# Substitutions in a minibinder against a Tistrella excisionase

The target was an excisionase from Tistrella, and the sequence used may be one domain of it. The site was mostly helical, with exposed leucines and several charged side chains. The starting design, an 86-residue minibinder, met it mainly through its first and third helices.

Target sequence: MTTRVLHYAGLPVRERESADALPPLVGADQVELRVRQDGREHVLILPEGAVRAVSTLLTSLIEGERVAVLADDQELTPAEAAEILGMSRPMVVLRMDRGDLPFRMVGSHRRVRLADVLKLQAAGEARQKALDALAADTEDLICHHEL

Starting binder sequence: DDEEEKNEIRLKIIAKTLKKVFKKYQKMPFTGSLDSDFLKELYSYLKRIRKQFDKYADNNTETEIIMKDILDFLENDLEYLIKKFQ

Computed backbone of the complex, before any changes:
Amino acid sequence: MTTRVLHYAGLPVRERESADALPPLVGADQVELRVRQDGREHVLILPEGAVRAVSTLLTSLIEGERVAVLADDQELTPAEAAEILGMSRPMVVLRMDRGDLPFRMVGSHRRVRLADVLKLQAAGEARQKALDALAADTEDLICHHEL
Amino acid sequence: DDEEEKNEIRLKIIAKTLKKVFKKYQKMPFTGSLDSDFLKELYSYLKRIRKQFDKYADNNTETEIIMKDILDFLENDLEYLIKKFQ
Repeated sequence: MTTRVLHYAGLPVRERESADALPPLVGADQVELRVRQDGREHVLILPEGAVRAVSTLLTSLIEGERVAVLADDQELTPAEAAEILGMSRPMVVLRMDRGDLPFRMVGSHRRVRLADVLKLQAAGEARQKALDALAADTEDLICHHEL
Repeated sequence: DDEEEKNEIRLKIIAKTLKKVFKKYQKMPFTGSLDSDFLKELYSYLKRIRKQFDKYADNNTETEIIMKDILDFLENDLEYLIKKFQ
């Protein structure tokens, strides 16, 4: 099995401790990337999607997490998918067998694309957010109607 | 008209109950094992929620569409899991 890792990162303790408190990047008026090369300085204004990605990456690294940047077409084992989805390996296999998570066989081993794992994760998050929104309205109704 | 407003309130209260069921459903993978009795109890509770939903849902509102999608998803998945763990 070959994992296509685009980049693998972790910050040693001294770099984490020397980082000043990072202000929230999401919601900033703008975020700039300043690059010095051969005595020249380049400034790029980061688009919103890049700001969110950088904010997530930096927060994770500063908190001491090891981060892997992966290709969307990377294939995972059921165990690796389980770690991402936050469920047990047997449950991931059940999702595969039901057809909720596309997979292919390599010999006797199941493989699943990272993109499909992330899509399944997003669907669960979307349902949770919808219920949170509906439940918030209900709390107001309960208070006003003495239910 | 008053009855429709009461039905909307009832559906939103049912949505809070459905949120509790959905949270229990999501926590199943974190236990590492599935208990057939737990699955059947959760499914039974979900069927009671469906009965209350069907009683008051008659207008195809956005709330009803969202709740129906989640009810359908949970019922289908729990039926599948119960069959697998017999």

All structures and outcomes here came from computer predictions, and none was measured in an experiment. Each candidate was made from the best design so far and compared with it. Below, residues numbered 85 or lower belong to the binder, and those numbered 86 or higher belong to the target.

## 1. A15W

With A15W, predicted binding was much weaker, and the starting design was kept. A15, in helix 1, had rested against target L134. The candidate could not be placed reliably on the target, which suggested that there was too little room for tryptophan's large ring.

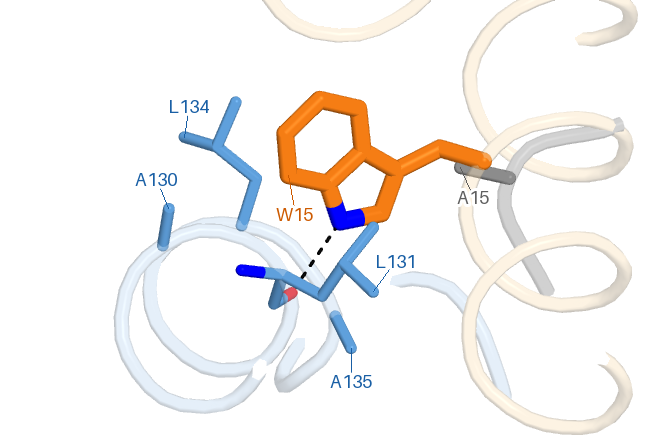
A15W near target L131 and L134, with the old side chain gray, the new one orange and target residues blue. Here and below, any dashes link polar atoms that lie close in one sampled model; a bond that most other predictions lack is treated as absent in the text.

## 2. K12R, N76Q, Y80W

K12R, N76Q and Y80W together were expected to help, and all three were carried forward. In helix 3, Y80 had lain against target R98, and the larger W80 reached L94 as well, plausibly burying more nonpolar surface. Q76, like N76, only grazed R98. In helix 1, R12 gave up the backbone hydrogen bond to T138 and the packing with L141 that K12 had made. Elsewhere, binder R10 gained contact with L147, and F30 with S88 and M91. No single substitution could be credited.

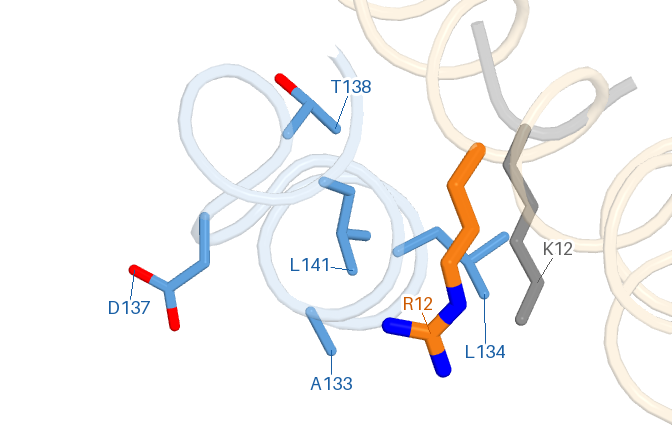
K12R near target L134, T138 and L141.

## 3. D77L

D77L was predicted to bind more tightly and became the best design so far. D77, in helix 3, had formed salt bridges with target R95 and R98, but also sat near the like charge of D100. Leucine lay against R98 instead. Removing the repulsion and covering part of the arginine may have outweighed the lost salt bridges. Binder Q26 also gained a hydrogen bond to Q128, while I66 reached A130 and F73 reached R95.

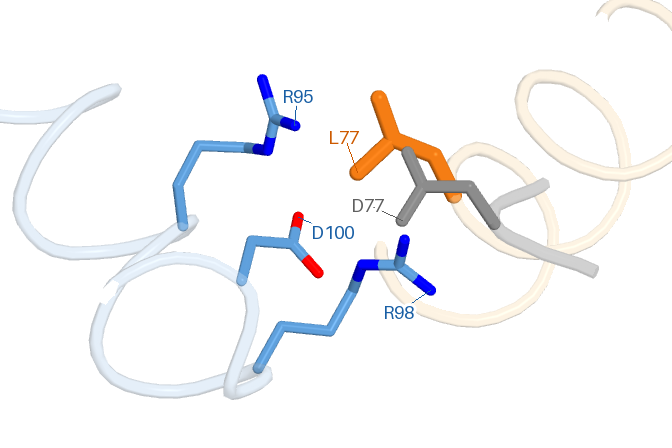
D77L beside target R95, R98 and D100.

## 4. K6D, Y25F, M28G

K6D, Y25F and M28G, all in helix 1, made the modelled interaction much weaker and were dropped. K6 had touched target L147, whereas D6 found no lasting partner. F25 met M91 but lacked the hydroxyl that had bonded to R95. Position 28 remained marginal to the interface, though glycine may have loosened the helix. The hydrogen bonds from binder Q26 and F30 also disappeared.

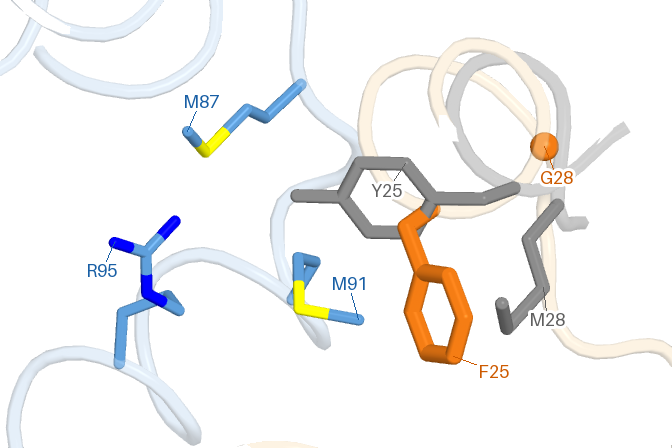
Y25F and M28G near target M87, M91 and R95.

## 5. P29H

Predicted binding was stronger with P29H, which was carried forward. The proline, late in helix 1, had made no persistent contact. Histidine nestled against target M87, M91 and R95, hydrogen-bonded to R95, and formed a backbone-to-backbone hydrogen bond with S88. A polar ring suited this mixed patch, and replacing proline also freed a backbone NH. These gains apparently outweighed the loss of Y25's bond to R95 and F30's contacts with S88 and M91.

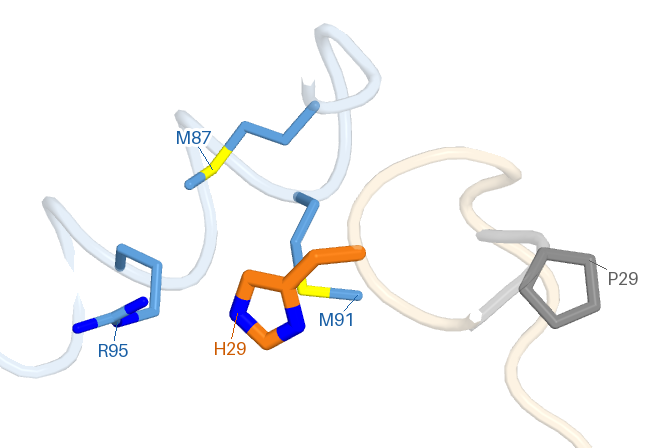
P29H beside target M87, M91 and R95, with the old binder laid onto the new pose.

## 6. F22Y, K23E, F30A

F22Y, K23E and F30A left predicted binding about the same and were not kept. Y22 preserved the phenylalanine's contacts with target R127, Q128 and L131 and added a hydrogen bond to the G124 backbone, with no evident net benefit. Position 23 stayed clear of the target, and position 30 only brushed the G86–S88 loop with either side chain.

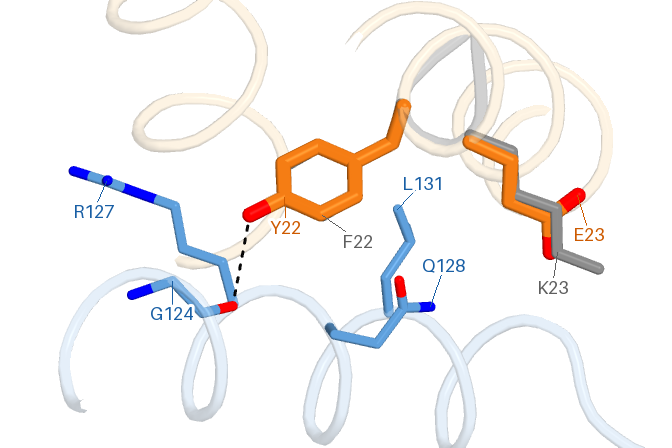
F22Y and K23E near target G124, R127, Q128 and L131.

## 7. M67L, D69E, L77E

The helix 3 combination M67L, D69E and L77E was expected to hurt and was set aside. L67 met target L134 more closely than methionine had, and E69 kept the salt bridge to R127. E77 restored the salt bridges to R95 and R98, along with the unfavorable closeness to D100. That echoed the earlier aspartate and made position 77 a plausible, though unisolated, cause.

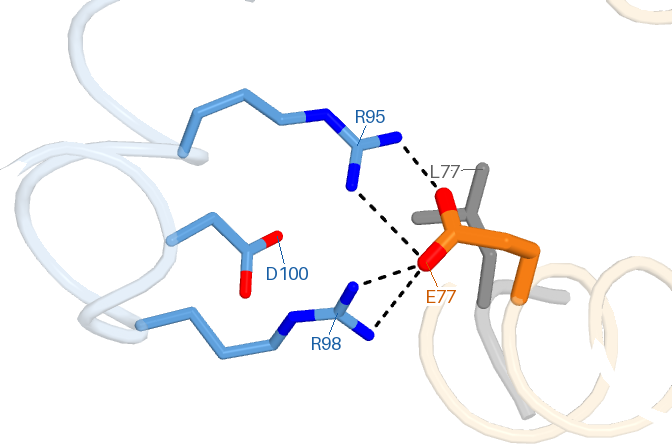
L77E beside target R95, R98 and D100.

## 8. A15V, L18F, Q26P

A15V, L18F and Q26P made predicted binding much weaker and were discarded. Before, A15 had touched target L134, L18 had touched L131, and Q26 had hydrogen-bonded to Q128. Afterwards, no dependable pose emerged. Valine or phenylalanine may have crowded the interface, while proline could not make glutamine's bond and may have distorted helix 1.

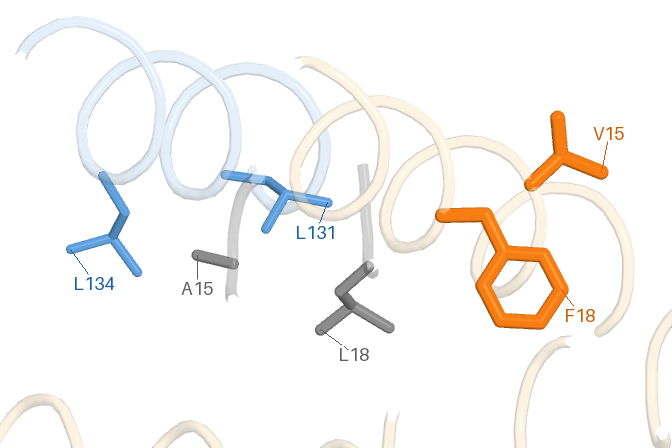
A15V and L18F near target L131 and L134, with the candidate laid onto the earlier design's pose.

## 9. K16E, F73Y, F85Y

The candidate with K16E, F73Y and F85Y was predicted to bind far more weakly and was not kept. E16 met target A135, which lysine had only skimmed, and Y85 stayed against L94. Y73 kept its contact with R127 but traded packing against R95 for a hydrogen bond to it, while binder H29 lost its hold on R95. The new hydroxyl may have competed with the histidine, although the other substitutions could also have contributed.

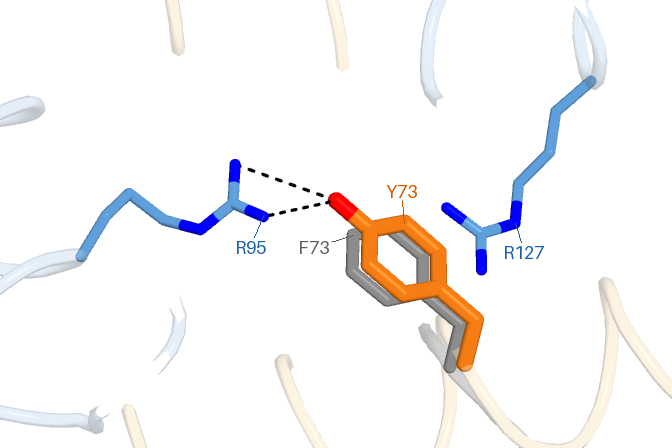
F73Y near target R95 and R127.

## 10. I9L, I13F, T63W

The modelled interaction got much weaker with I9L, I13F and T63W, so none was retained. I9 had fitted against target L141, H145 and L147, and I13 against I142 and L147. L9 lost that grip, and F13 only grazed T138 and H145. W63 touched L134 as threonine had, but neighboring I66 lost A130 and L134. Side-chain shape seemed to matter here as well as hydrophobicity.

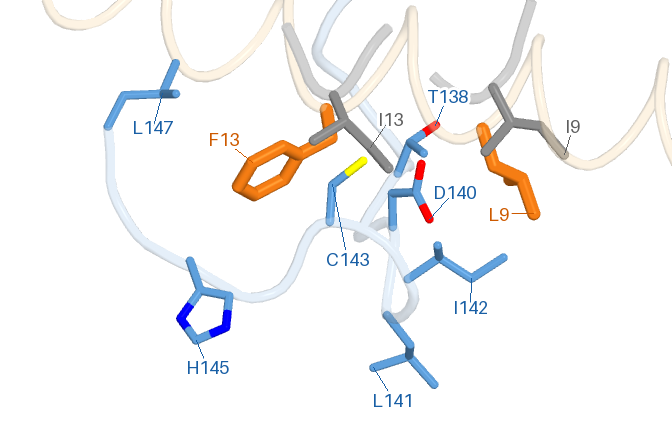
I9L and I13F near target L141, I142, H145 and L147.

## 11. M28I, D69Y, K84L

M28I, D69Y and K84L were expected to hurt badly and were dropped. M28 had been in slight contact with target M91, D69 had paired with R127, and K84 had leaned on L94. The candidate gave no trustworthy arrangement from which to read new contacts. Tyrosine could not have kept the salt bridge, which was one possible explanation.

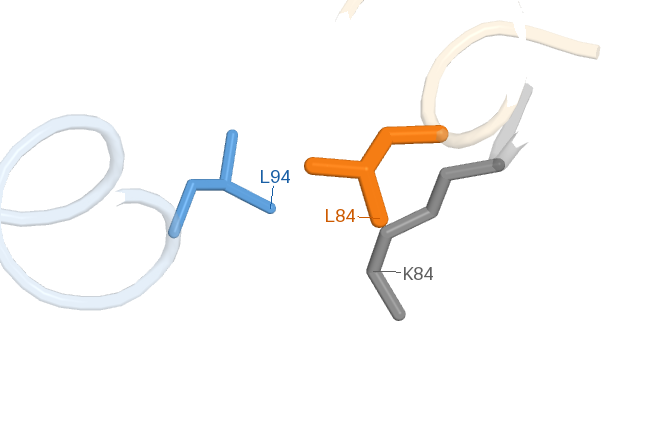
K84L near target L94, with the candidate laid onto the earlier design's pose.

## 12. F30A

F30A alone made little difference to predicted binding, and F30 was kept. Both side chains merely skirted target G86, M87 and S88. With H29 in place, the phenyl ring appeared to contribute little.

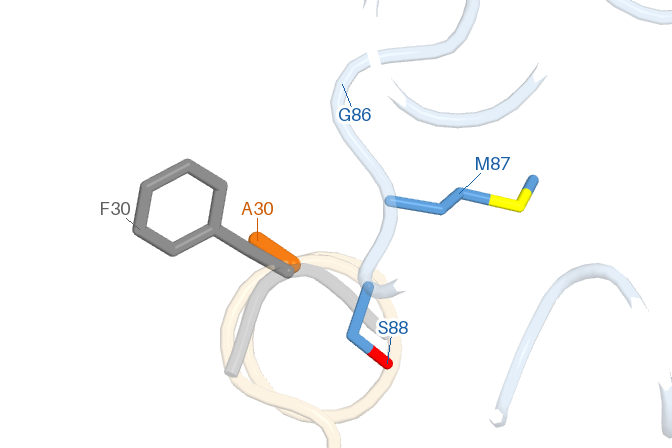
F30A beside target G86, M87 and S88.

## 13. R10W

Predicted binding was weaker with R10W, which was not carried forward. R10, in helix 1, had lain against target L147, and tryptophan made only glancing contact. Arginine's flexible chain may have reached the leucine more easily than a rigid ring could. Binder H29 also lost its hydrogen bond to R95, while Y25 regained one.

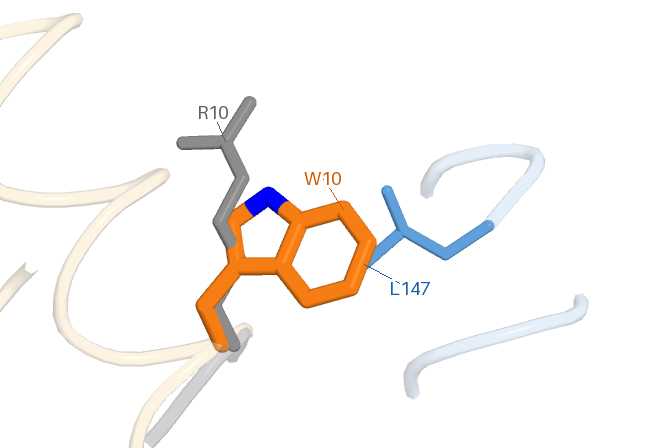
R10W beside target L147.

## 14. I9V, K19E, F22M

I9V, K19E and F22M gave a much weaker modelled interaction and were discarded. The shorter V9 lost target L141. E19 still touched L131 and reached A135, but replaced the salt bridge to D132 with a like-charge encounter. M22 kept L131 while losing the ring's contacts with R127 and Q128. Any of these helix 1 changes could have contributed.

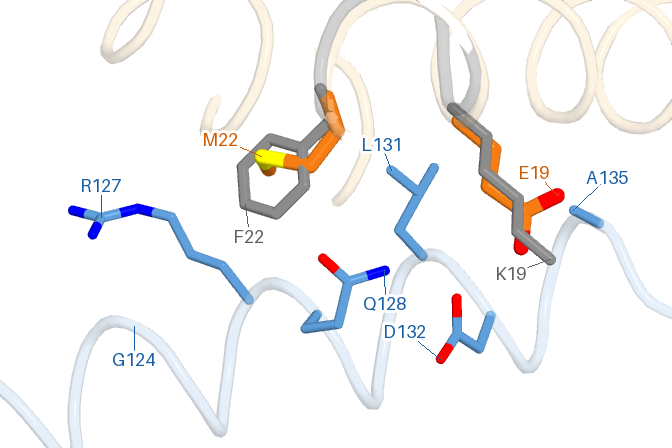
K19E and F22M near target R127, Q128, L131 and D132.

## 15. D69I

D69I was predicted to bind much more weakly, so the aspartate stayed. D69 had formed a salt bridge from helix 3 to target R127, and with isoleucine the binder could not be positioned with confidence. This single substitution suggested that the charge pair was important, consistent with the pose being lost with tyrosine and preserved with glutamate.

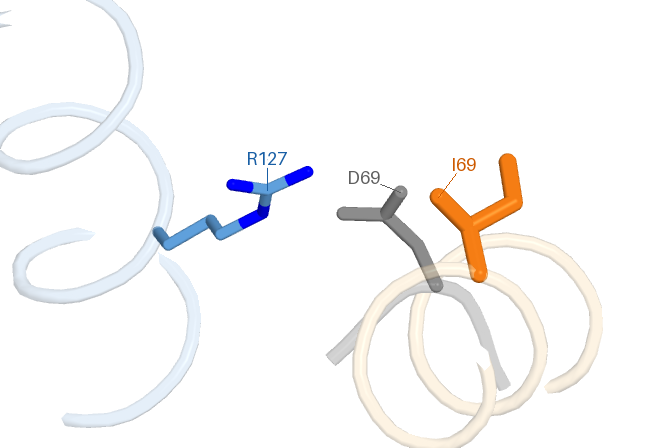
D69I beside target R127, with the candidate laid onto the earlier design's pose.

## 16. Q76D

Q76D was expected neither to help nor to hurt appreciably and was not adopted. Q76 had sat at the fringe of target R98, and D76 made a hydrogen bond to that residue involving the backbone. An extra polar contact at the rim may have offered little over bonding to water.

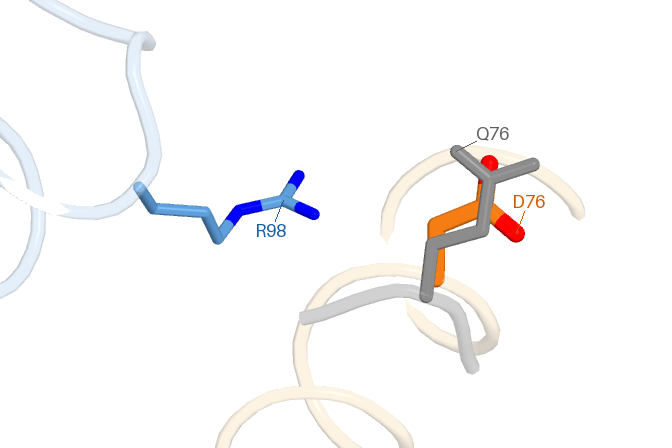
Q76D beside target R98.

## 17. S44A

With S44A, the modelled interaction was essentially unchanged, and serine was retained. Position 44 lay in helix 2, where neither side chain engaged the target.

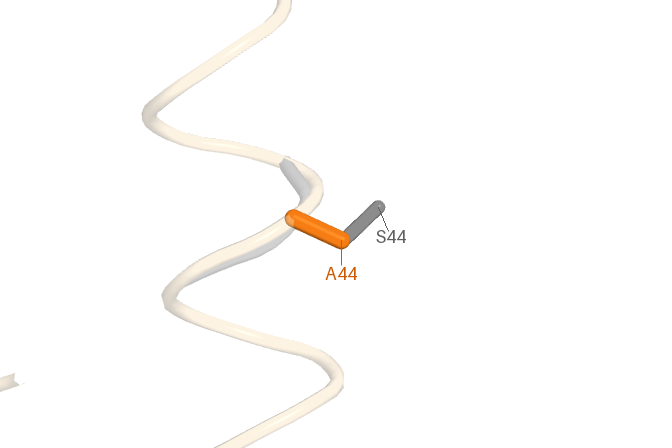
S44A, with no target residue close enough to be drawn.

## 18. E5Y

Predicted binding stayed about level with E5Y, which was not kept. E5, early in helix 1, had only brushed target H145. Tyrosine lay against it and hydrogen-bonded to it, but binder I13 lost contact with L147, perhaps offsetting the gain.

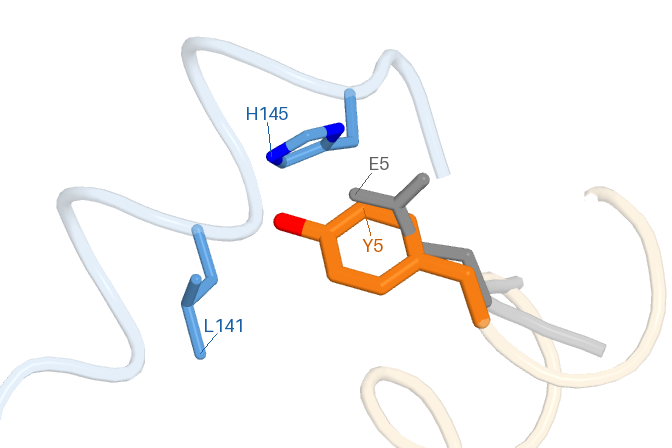
E5Y near target L141 and H145.

## The final design

The best design overall was candidate 5, carrying K12R, P29H, N76Q, D77L and Y80W. Its predicted binding was much stronger than that of the starting design, and its interface was modelled with confidence.

Final binder sequence: DDEEEKNEIRLRIIAKTLKKVFKKYQKMHFTGSLDSDFLKELYSYLKRIRKQFDKYADNNTETEIIMKDILDFLEQLLEWLIKKFQ

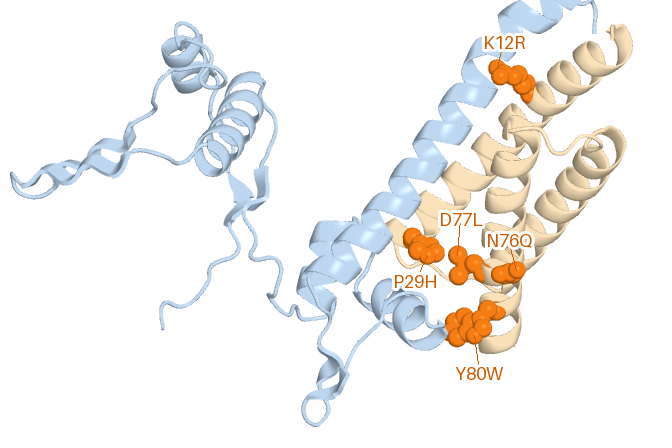
The final complex, with the target pale blue, the binder pale orange and side chains that differ from the start as orange spheres.

## What the predictions favored for this target

Along helix 1, the predictions favored I9, R10 and I13 against the target's L141–L147 end, a small alanine at 15 beside L134, and L18 and an aromatic ring at 22 over L131. K19 paired with target D132, and Q26 bonded to Q128. Histidine at 29 served the M87, S88, M91 and R95 patch better than proline.

Along helix 3, they favored an acid at 69 opposite target R127 and leucine at 77 against R98. T63, I66, I70 and F73 covered the surface around R127, L131 and L134, while W80, K84 and F85 gathered around L94.

The clearest things to avoid were tryptophan at 10 or 15, a nonpolar replacement for D69, and an acid at 77 near target D100. Reshaping the isoleucines at 9 and 13, reversing the charge at 19 and putting proline at 26 also looked unfavorable, but were tested only in combinations. Extra hydrogen bonds from positions 5, 22 and 76 brought no clear predicted gain.